Student: How can a binder grip a greasy helical face while also satisfying the polar loop and strand beside it? That is the problem posed by this recombinase family protein from Bacilli.

Target: MKIGYARVSTGLQNLDLQEDSLKSEGCQKIFTDKISGAKSKRPGLKNAIDFAREGGTIVVWQLDRLGRNMQDLITIVNLLNDRGISFYSIQENITMDKSSSTGQLMFHLFAAFAE

Starting minibinder: QEDDELMRKFRSLLKQFEEHVQRRERRGRKGSPGEEKEYKKVLEELKKMFSNPKTRSVGFRAMWQMQAEEEARRAEEERRRREQQ

Structure prediction before any mutation:
Amino acid sequence: MKIGYARVSTGLQNLDLQEDSLKSEGCQKIFTDKISGAKSKRPGLKNAIDFAREGGTIVVWQLDRLGRNMQDLITIVNLLNDRGISFYSIQENITMDKSSSTGQLMFHLFAAFAE
Amino acid sequence: QEDDELMRKFRSLLKQFEEHVQRRERRGRKGSPGEEKEYKKVLEELKKMFSNPKTRSVGFRAMWQMQAEEEARRAEEERRRREQQ
Repeated sequence: MKIGYARVSTGLQNLDLQEDSLKSEGCQKIFTDKISGAKSKRPGLKNAIDFAREGGTIVVWQLDRLGRNMQDLITIVNLLNDRGISFYSIQENITMDKSSSTGQLMFHLFAAFAE
Repeated sequence: QEDDELMRKFRSLLKQFEEHVQRRERRGRKGSPGEEKEYKKVLEELKKMFSNPKTRSVGFRAMWQMQAEEEARRAEEERRRREQQ
């Protein structure tokens, strides 16, 4: 089950483009945040993670929609791993899935980064 | 070219990371103090390189290439085993 997540700070046009791409990837539900700045809360992301079940996949347009900086990305990736949730980033064509060799390497690496 | 050198650096560091993880798993324990110090240096350099927006995409490409190479290697090994049985 694919769950989309979109994030914009301004400009509704950019949100439409993200949502179209997420729908094309087969996302059943799309959660959004309209926030600015790295310190803003992201209830849409929290809701997307809570909605996804073990074995689900969070889909984003780009990695910077998932994590706003490297520490943020490390935290979110490890949270997804702890819950058995995969992610896919469309623009970078990156899959982080425990069932793939690339995903396992990425999870090991990001877990090590958190230490 | 700069991208080629960066790719080689990522691949080298990632290979060292994987080898260290594999050794820990086989031993069931951490390595010597010198081995752990080198592991931490590799990890810090990788973290630095993945933190940079200009270089992180090369890091993800390196990981993808290494995984594809490993899958090809495993498939070749399986083919040889089947031919020998």

Tutor: Every structure and outcome here is computed, and none is measured. Each trial mutates the reference, the best design so far.

Student: What does E18I/L43F do?

Tutor: Predicted affinity falls. Glu18, on binder helix 1, meets target Leu105, and Leu43, on helix 2, meets target Ala112 and Phe113. The variant cannot be placed reliably, so the cause is unclear.

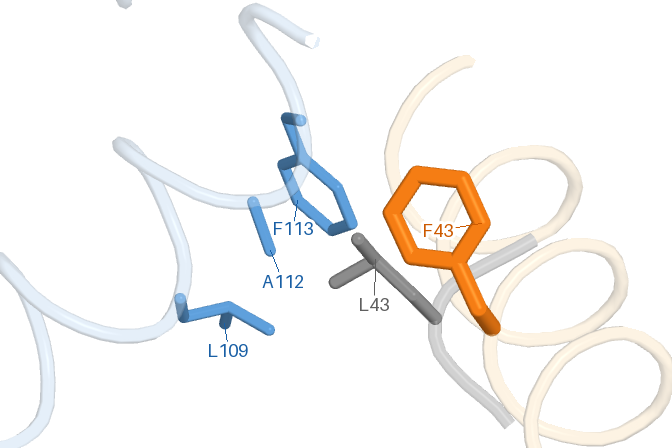
L43F near Ala112 and Phe113, with the old side chain gray, the new one orange and target residues blue. Only one of the repeated predictions is pictured each time, with dashes for its possible hydrogen bonds; a bond that most other predictions lack is treated as absent in the text.

Student: And K47I?

Tutor: It is predicted to be deleterious. Binder Lys47 lies against target Phe113 and hydrogen-bonds to its backbone. Isoleucine's side chain cannot make that bond, which may explain the uncertain docking.

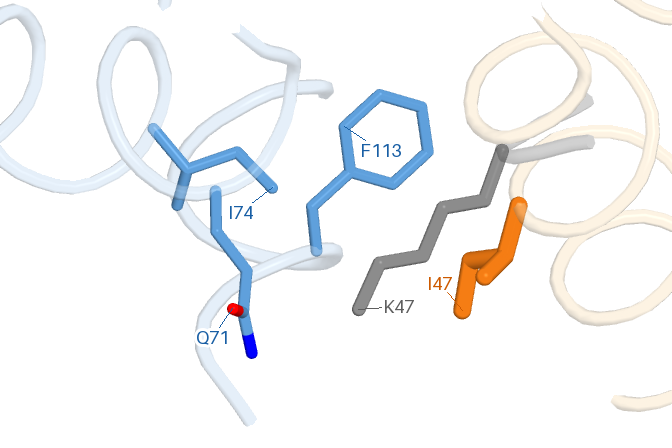
K47I near target Ile74 and Phe113.

Student: What about K47P?

Tutor: Predicted binding is reduced, with no dependable placement. Proline also lacks that hydrogen-bond donor and may distort helix 2.

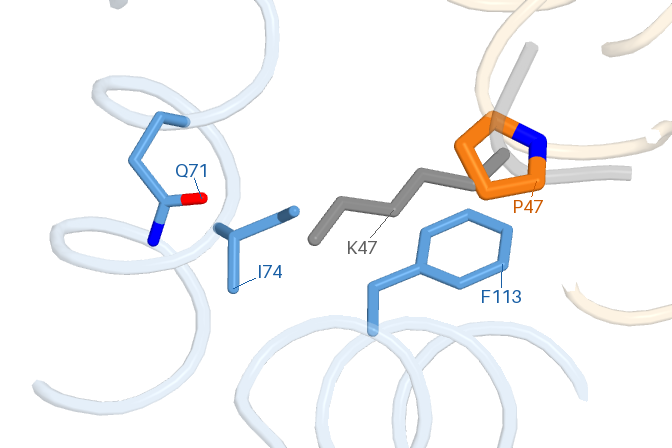
K47P near target Ile74 and Phe113.

Student: And K47V/W64Y?

Tutor: The pair comes out behind in the prediction. It replaces both the lysine and Trp64, which touches target Asn93 from helix 3. The resulting complex is too uncertain to interpret.

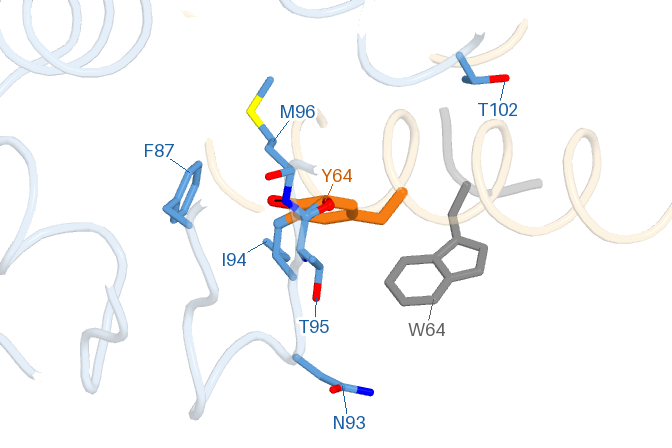
W64Y near target Asn93 and Ile94.

Student: How does Q67S fare?

Tutor: It is predicted to be neutral. Serine keeps glutamine's contacts with target Ser101 and Thr102 and adds hydrogen bonding to Thr102, perhaps merely replacing bonds to water.

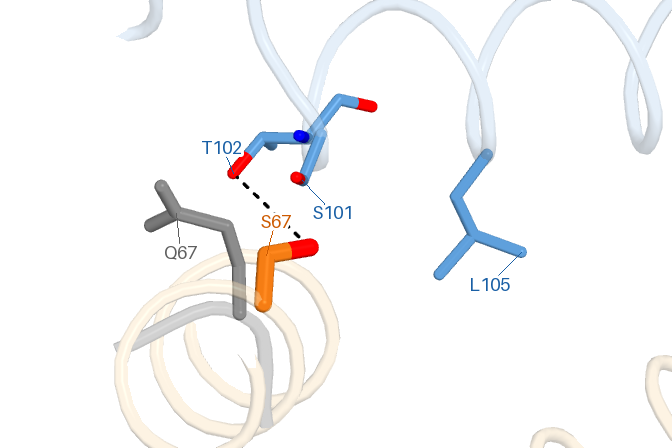
Q67S near target Ser101 and Thr102.

Student: What of F17Q/M63F?

Tutor: Predicted binding is essentially unchanged. Binder Phe17 covers target Leu105, His108, Leu109 and Ala112, whereas glutamine only grazes the leucines. Binder residue 63 leaves those leucines for target Ile94, Met96 and Thr102, keeping Met106. The binder shifts, and new hydrogen bonds may offset the losses.

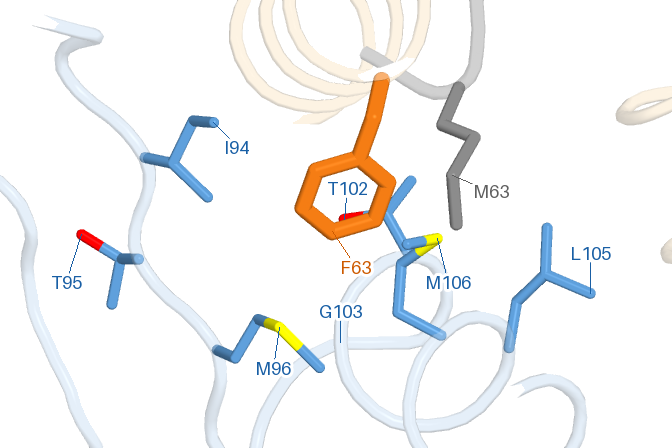
M63F near target Ile94, Met96 and Met106.

Student: And L14F/L43V?

Tutor: Predicted affinity rises, and this replaces the starting design as the reference. Binder Phe14 rests against target Leu109, which leucine hardly reaches, while Val43 still meets target Ala112 and Phe113. Fuller hydrophobic packing is plausible, though neither mutation is tested alone.

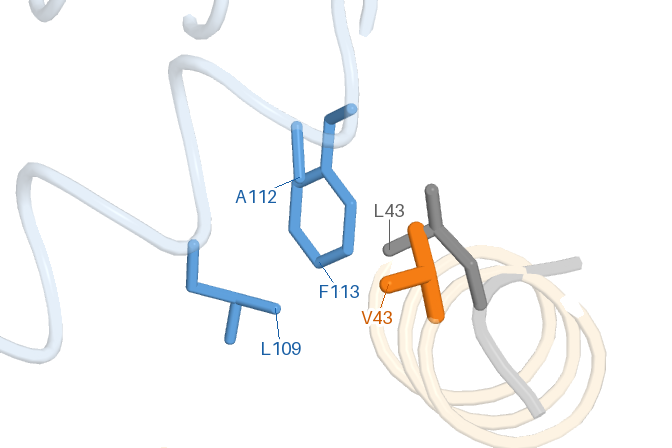
L43V near target Ala112 and Phe113.

Student: What does K47V/F50L do?

Tutor: The modelled interface deteriorates sharply, leaving no trustworthy arrangement. Valine cannot supply the lysine's hydrogen bond, and binder residue 50 loses the ring that touches target Met70, Met106 and Phe113. Either loss could matter.

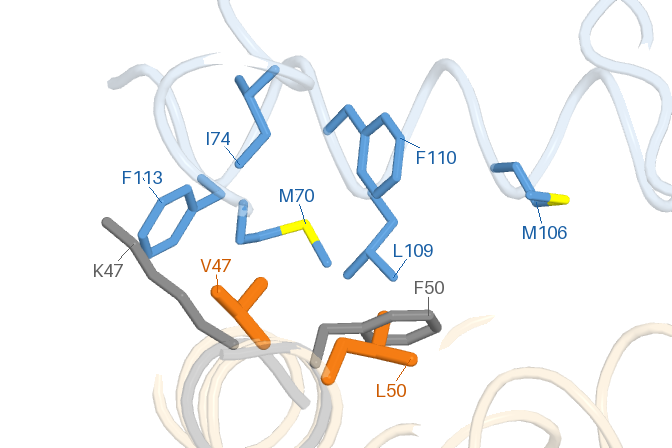
K47V/F50L near target Met70 and Phe113.

Student: How about P33A/Q67Y?

Tutor: Predicted affinity falls. Binder residue 33 has no lasting target contact either way, and tyrosine touches target Thr102 as glutamine does. The contacts do not explain this.

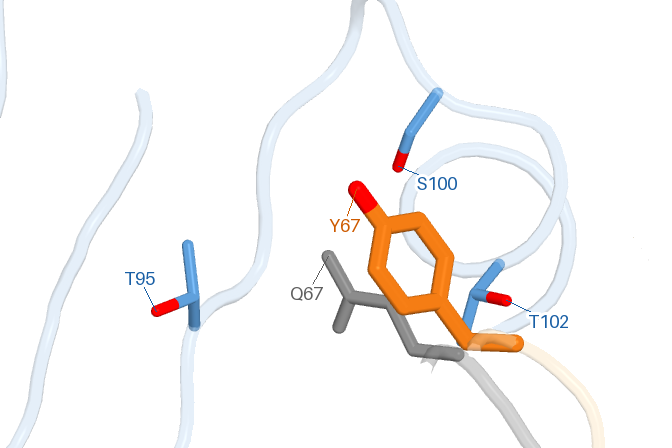
Q67Y near target Ser100 and Thr102.

Student: And K47R/F60L?

Tutor: The pair comes out level in the prediction and is not kept. Arginine preserves the bond to target Phe113. Binder Leu60 retains phenylalanine's contacts with target Leu63 and Ile94, exchanging Phe110 for Glu92.

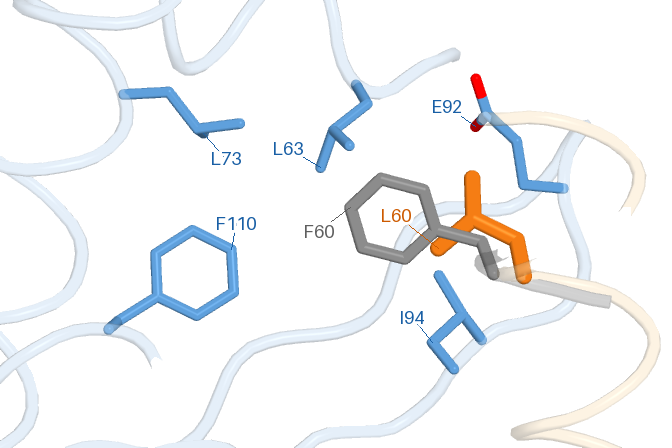
F60L near target Leu63, Ile94 and Phe110.

Student: What happens with F17H/M63R?

Tutor: Predicted binding is greatly reduced, and the docking is uncertain. In the reference, Phe17 covers target Leu105, His108 and Leu109, and Met63 meets target Met106. Burying polar or charged replacements there is probably costly.

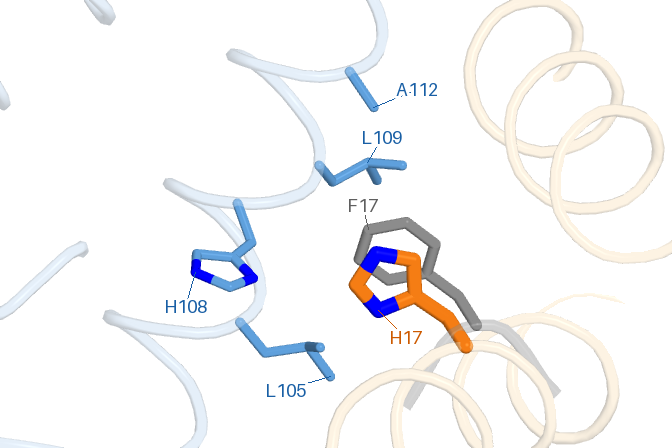
F17H, overlaid on the earlier design's pose, near target Leu105, His108 and Leu109.

Student: And M63Y?

Tutor: It is predicted to be deleterious. Tyrosine keeps methionine's contact with target Met106, adds Leu105 and hydrogen-bonds to the backbone of Thr102 and Met106. These gains leave the decline unexplained.

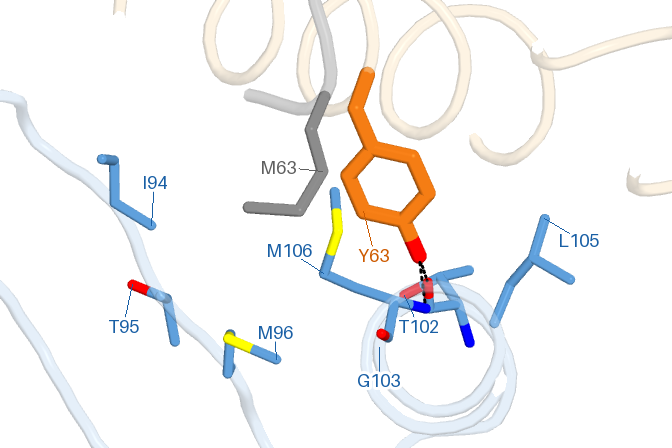
M63Y near target Thr102, Leu105 and Met106.

Student: What about W64N?

Tutor: The modelled interface improves, giving a new reference. Binder Trp64 has no stable target contact at this stage, whereas asparagine hydrogen-bonds to the backbone of target Asn93. A small polar group seems to suit this strand.

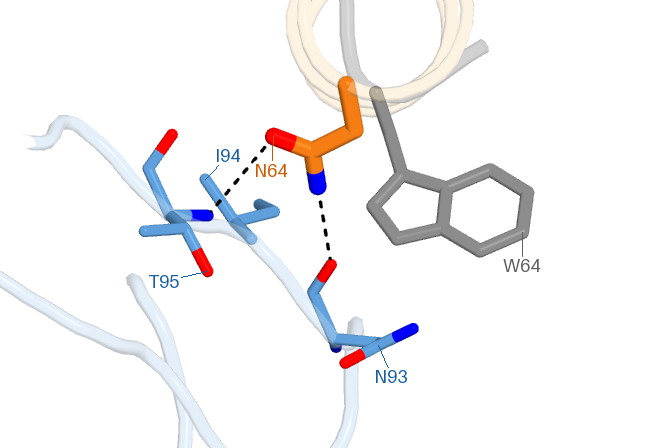
W64N near target Asn93 and Ile94.

Student: And N64H/E70V?

Tutor: It comes out behind in the prediction. Histidine keeps the bond to target Asn93 and touches Ile94, but valine loses binder Glu70's hydrogen bonds to target Ser101 and Thr102. That loss is a likely cause, though not isolated.

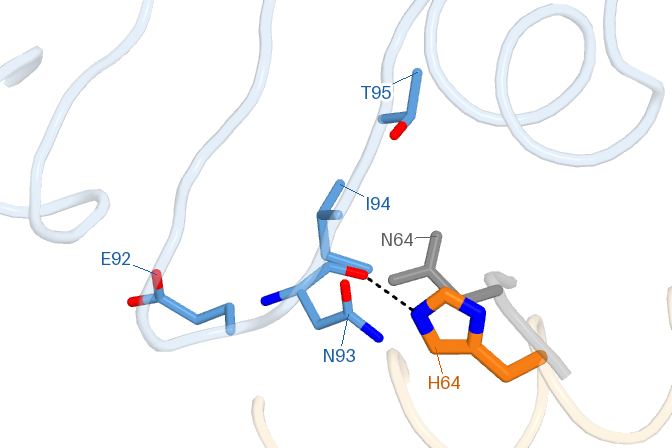
N64H near target Asn93 and Ile94.

Student: How does S57K/Q67Y do?

Tutor: Predicted binding is improved, and both mutations enter the reference. Unlike serine, binder Lys57 reaches target Glu92, whose opposite charge may help. Binder Tyr67 gives up glutamine's bond to target Ser100 and lies across Ser101, Thr102 and Leu105. Given Q67Y's earlier result, its partner or background probably matters.

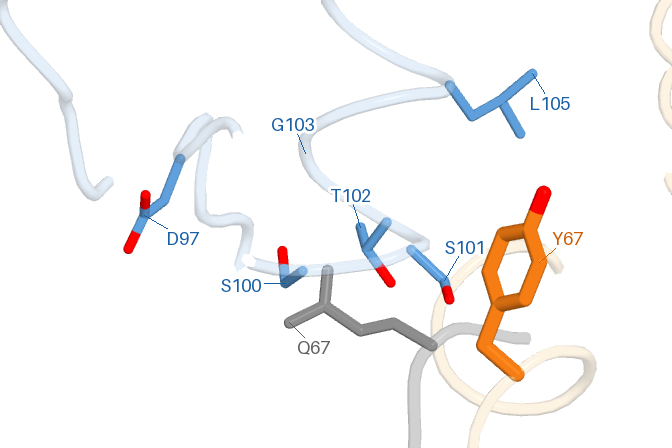
Q67Y near target Ser101, Thr102 and Leu105.

Student: What of K9R/N64R?

Tutor: Predicted affinity holds about steady, so the reference stays. Binder residue 9 remains outside the interface, and Arg64 swaps a backbone bond with target Asn93 for one with Glu92, apparently an even trade.

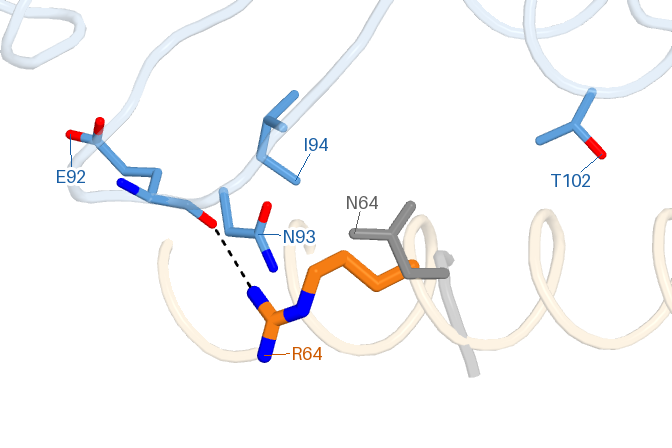
N64R near target Glu92 and Asn93.

Student: And K47R/F50W?

Tutor: Predicted affinity falls steeply. Arginine keeps the backbone bond. Tryptophan adds target Met106 and Phe110 to phenylalanine's Met70, Leu109 and Phe113, while binder Ser51 loses target Met70. Since K47R is tolerated alongside F60L, crowding by the larger ring is a reasonable suspicion.

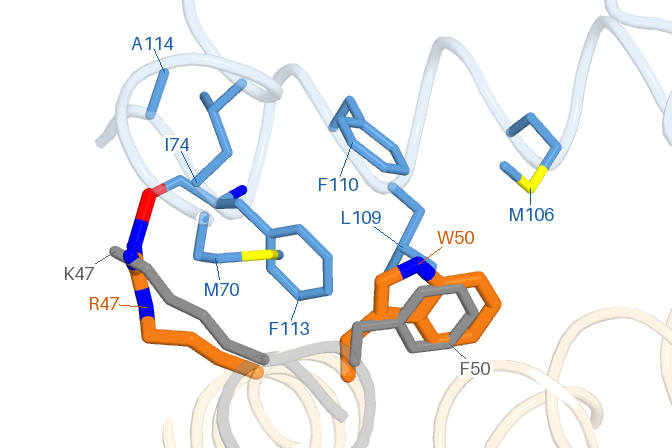
K47R/F50W near target Met70, Phe110 and Phe113.

Student: What about M63Y/N64R?

Tutor: The pair comes out ahead in the prediction and becomes the reference. Binder Tyr63 keeps methionine's contacts with target Thr102 and Met106, leaves Leu105 and reaches Ile94, Gly103 and Thr95, bonding to Thr95's backbone. Binder Arg64 touches target Asn93 without asparagine's bond. Neither mutation brings a gain in its earlier trial, so context seems important.

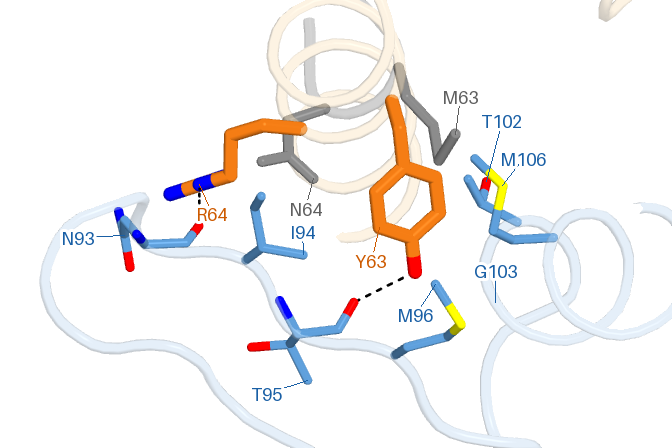
M63Y/N64R near target Asn93, Thr95 and Met106.

Student: Which design is best overall?

Tutor: This one, carrying L14F/L43V/S57K/M63Y/W64R/Q67Y. Its predicted binding is far better than the starting design's, and its interface is confidently modelled.

Final sequence: QEDDELMRKFRSLFKQFEEHVQRRERRGRKGSPGEEKEYKKVVEELKKMFSNPKTRKVGFRAYRQMYAEEEARRAEEERRRREQQ

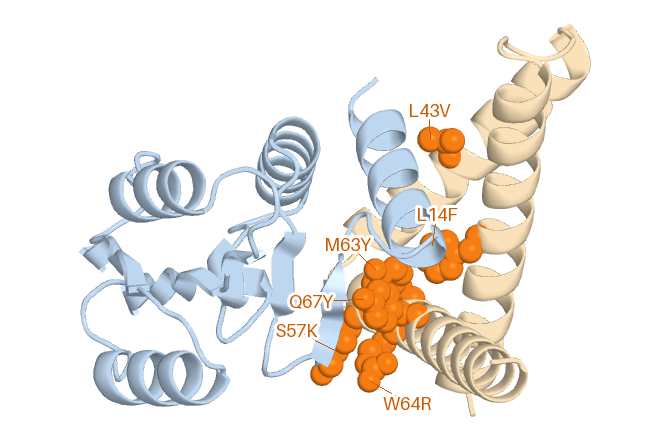
The final complex, with the target pale blue, the binder pale orange and side chains that differ from the start as orange spheres.

Student: So what does this target want from a binder?

Tutor: On the greasy face, the predictions favor binder phenylalanines at 14, 17 and 50, with aliphatic Val43 and Leu46, covering the target from Leu105 to Phe113 along with Met70. Binder position 60 suits a hydrophobic group against target Leu63 and Ile94, and 47 needs a long donor, lysine or arginine, for target Phe113's backbone.

At the polar edge, they favor the combination of binder Lys57, Tyr63, Arg64, Tyr67 and Glu70, with the tyrosines bonding to target Thr95 and Asp97 and the glutamate to Ser101 and Thr102. Those tyrosines appear in improved designs only with certain partners. The predictions argue against nonpolar residues at 47 and, less surely because the mutations come paired, against resizing Phe50, removing Glu70 or making both 17 and 63 polar.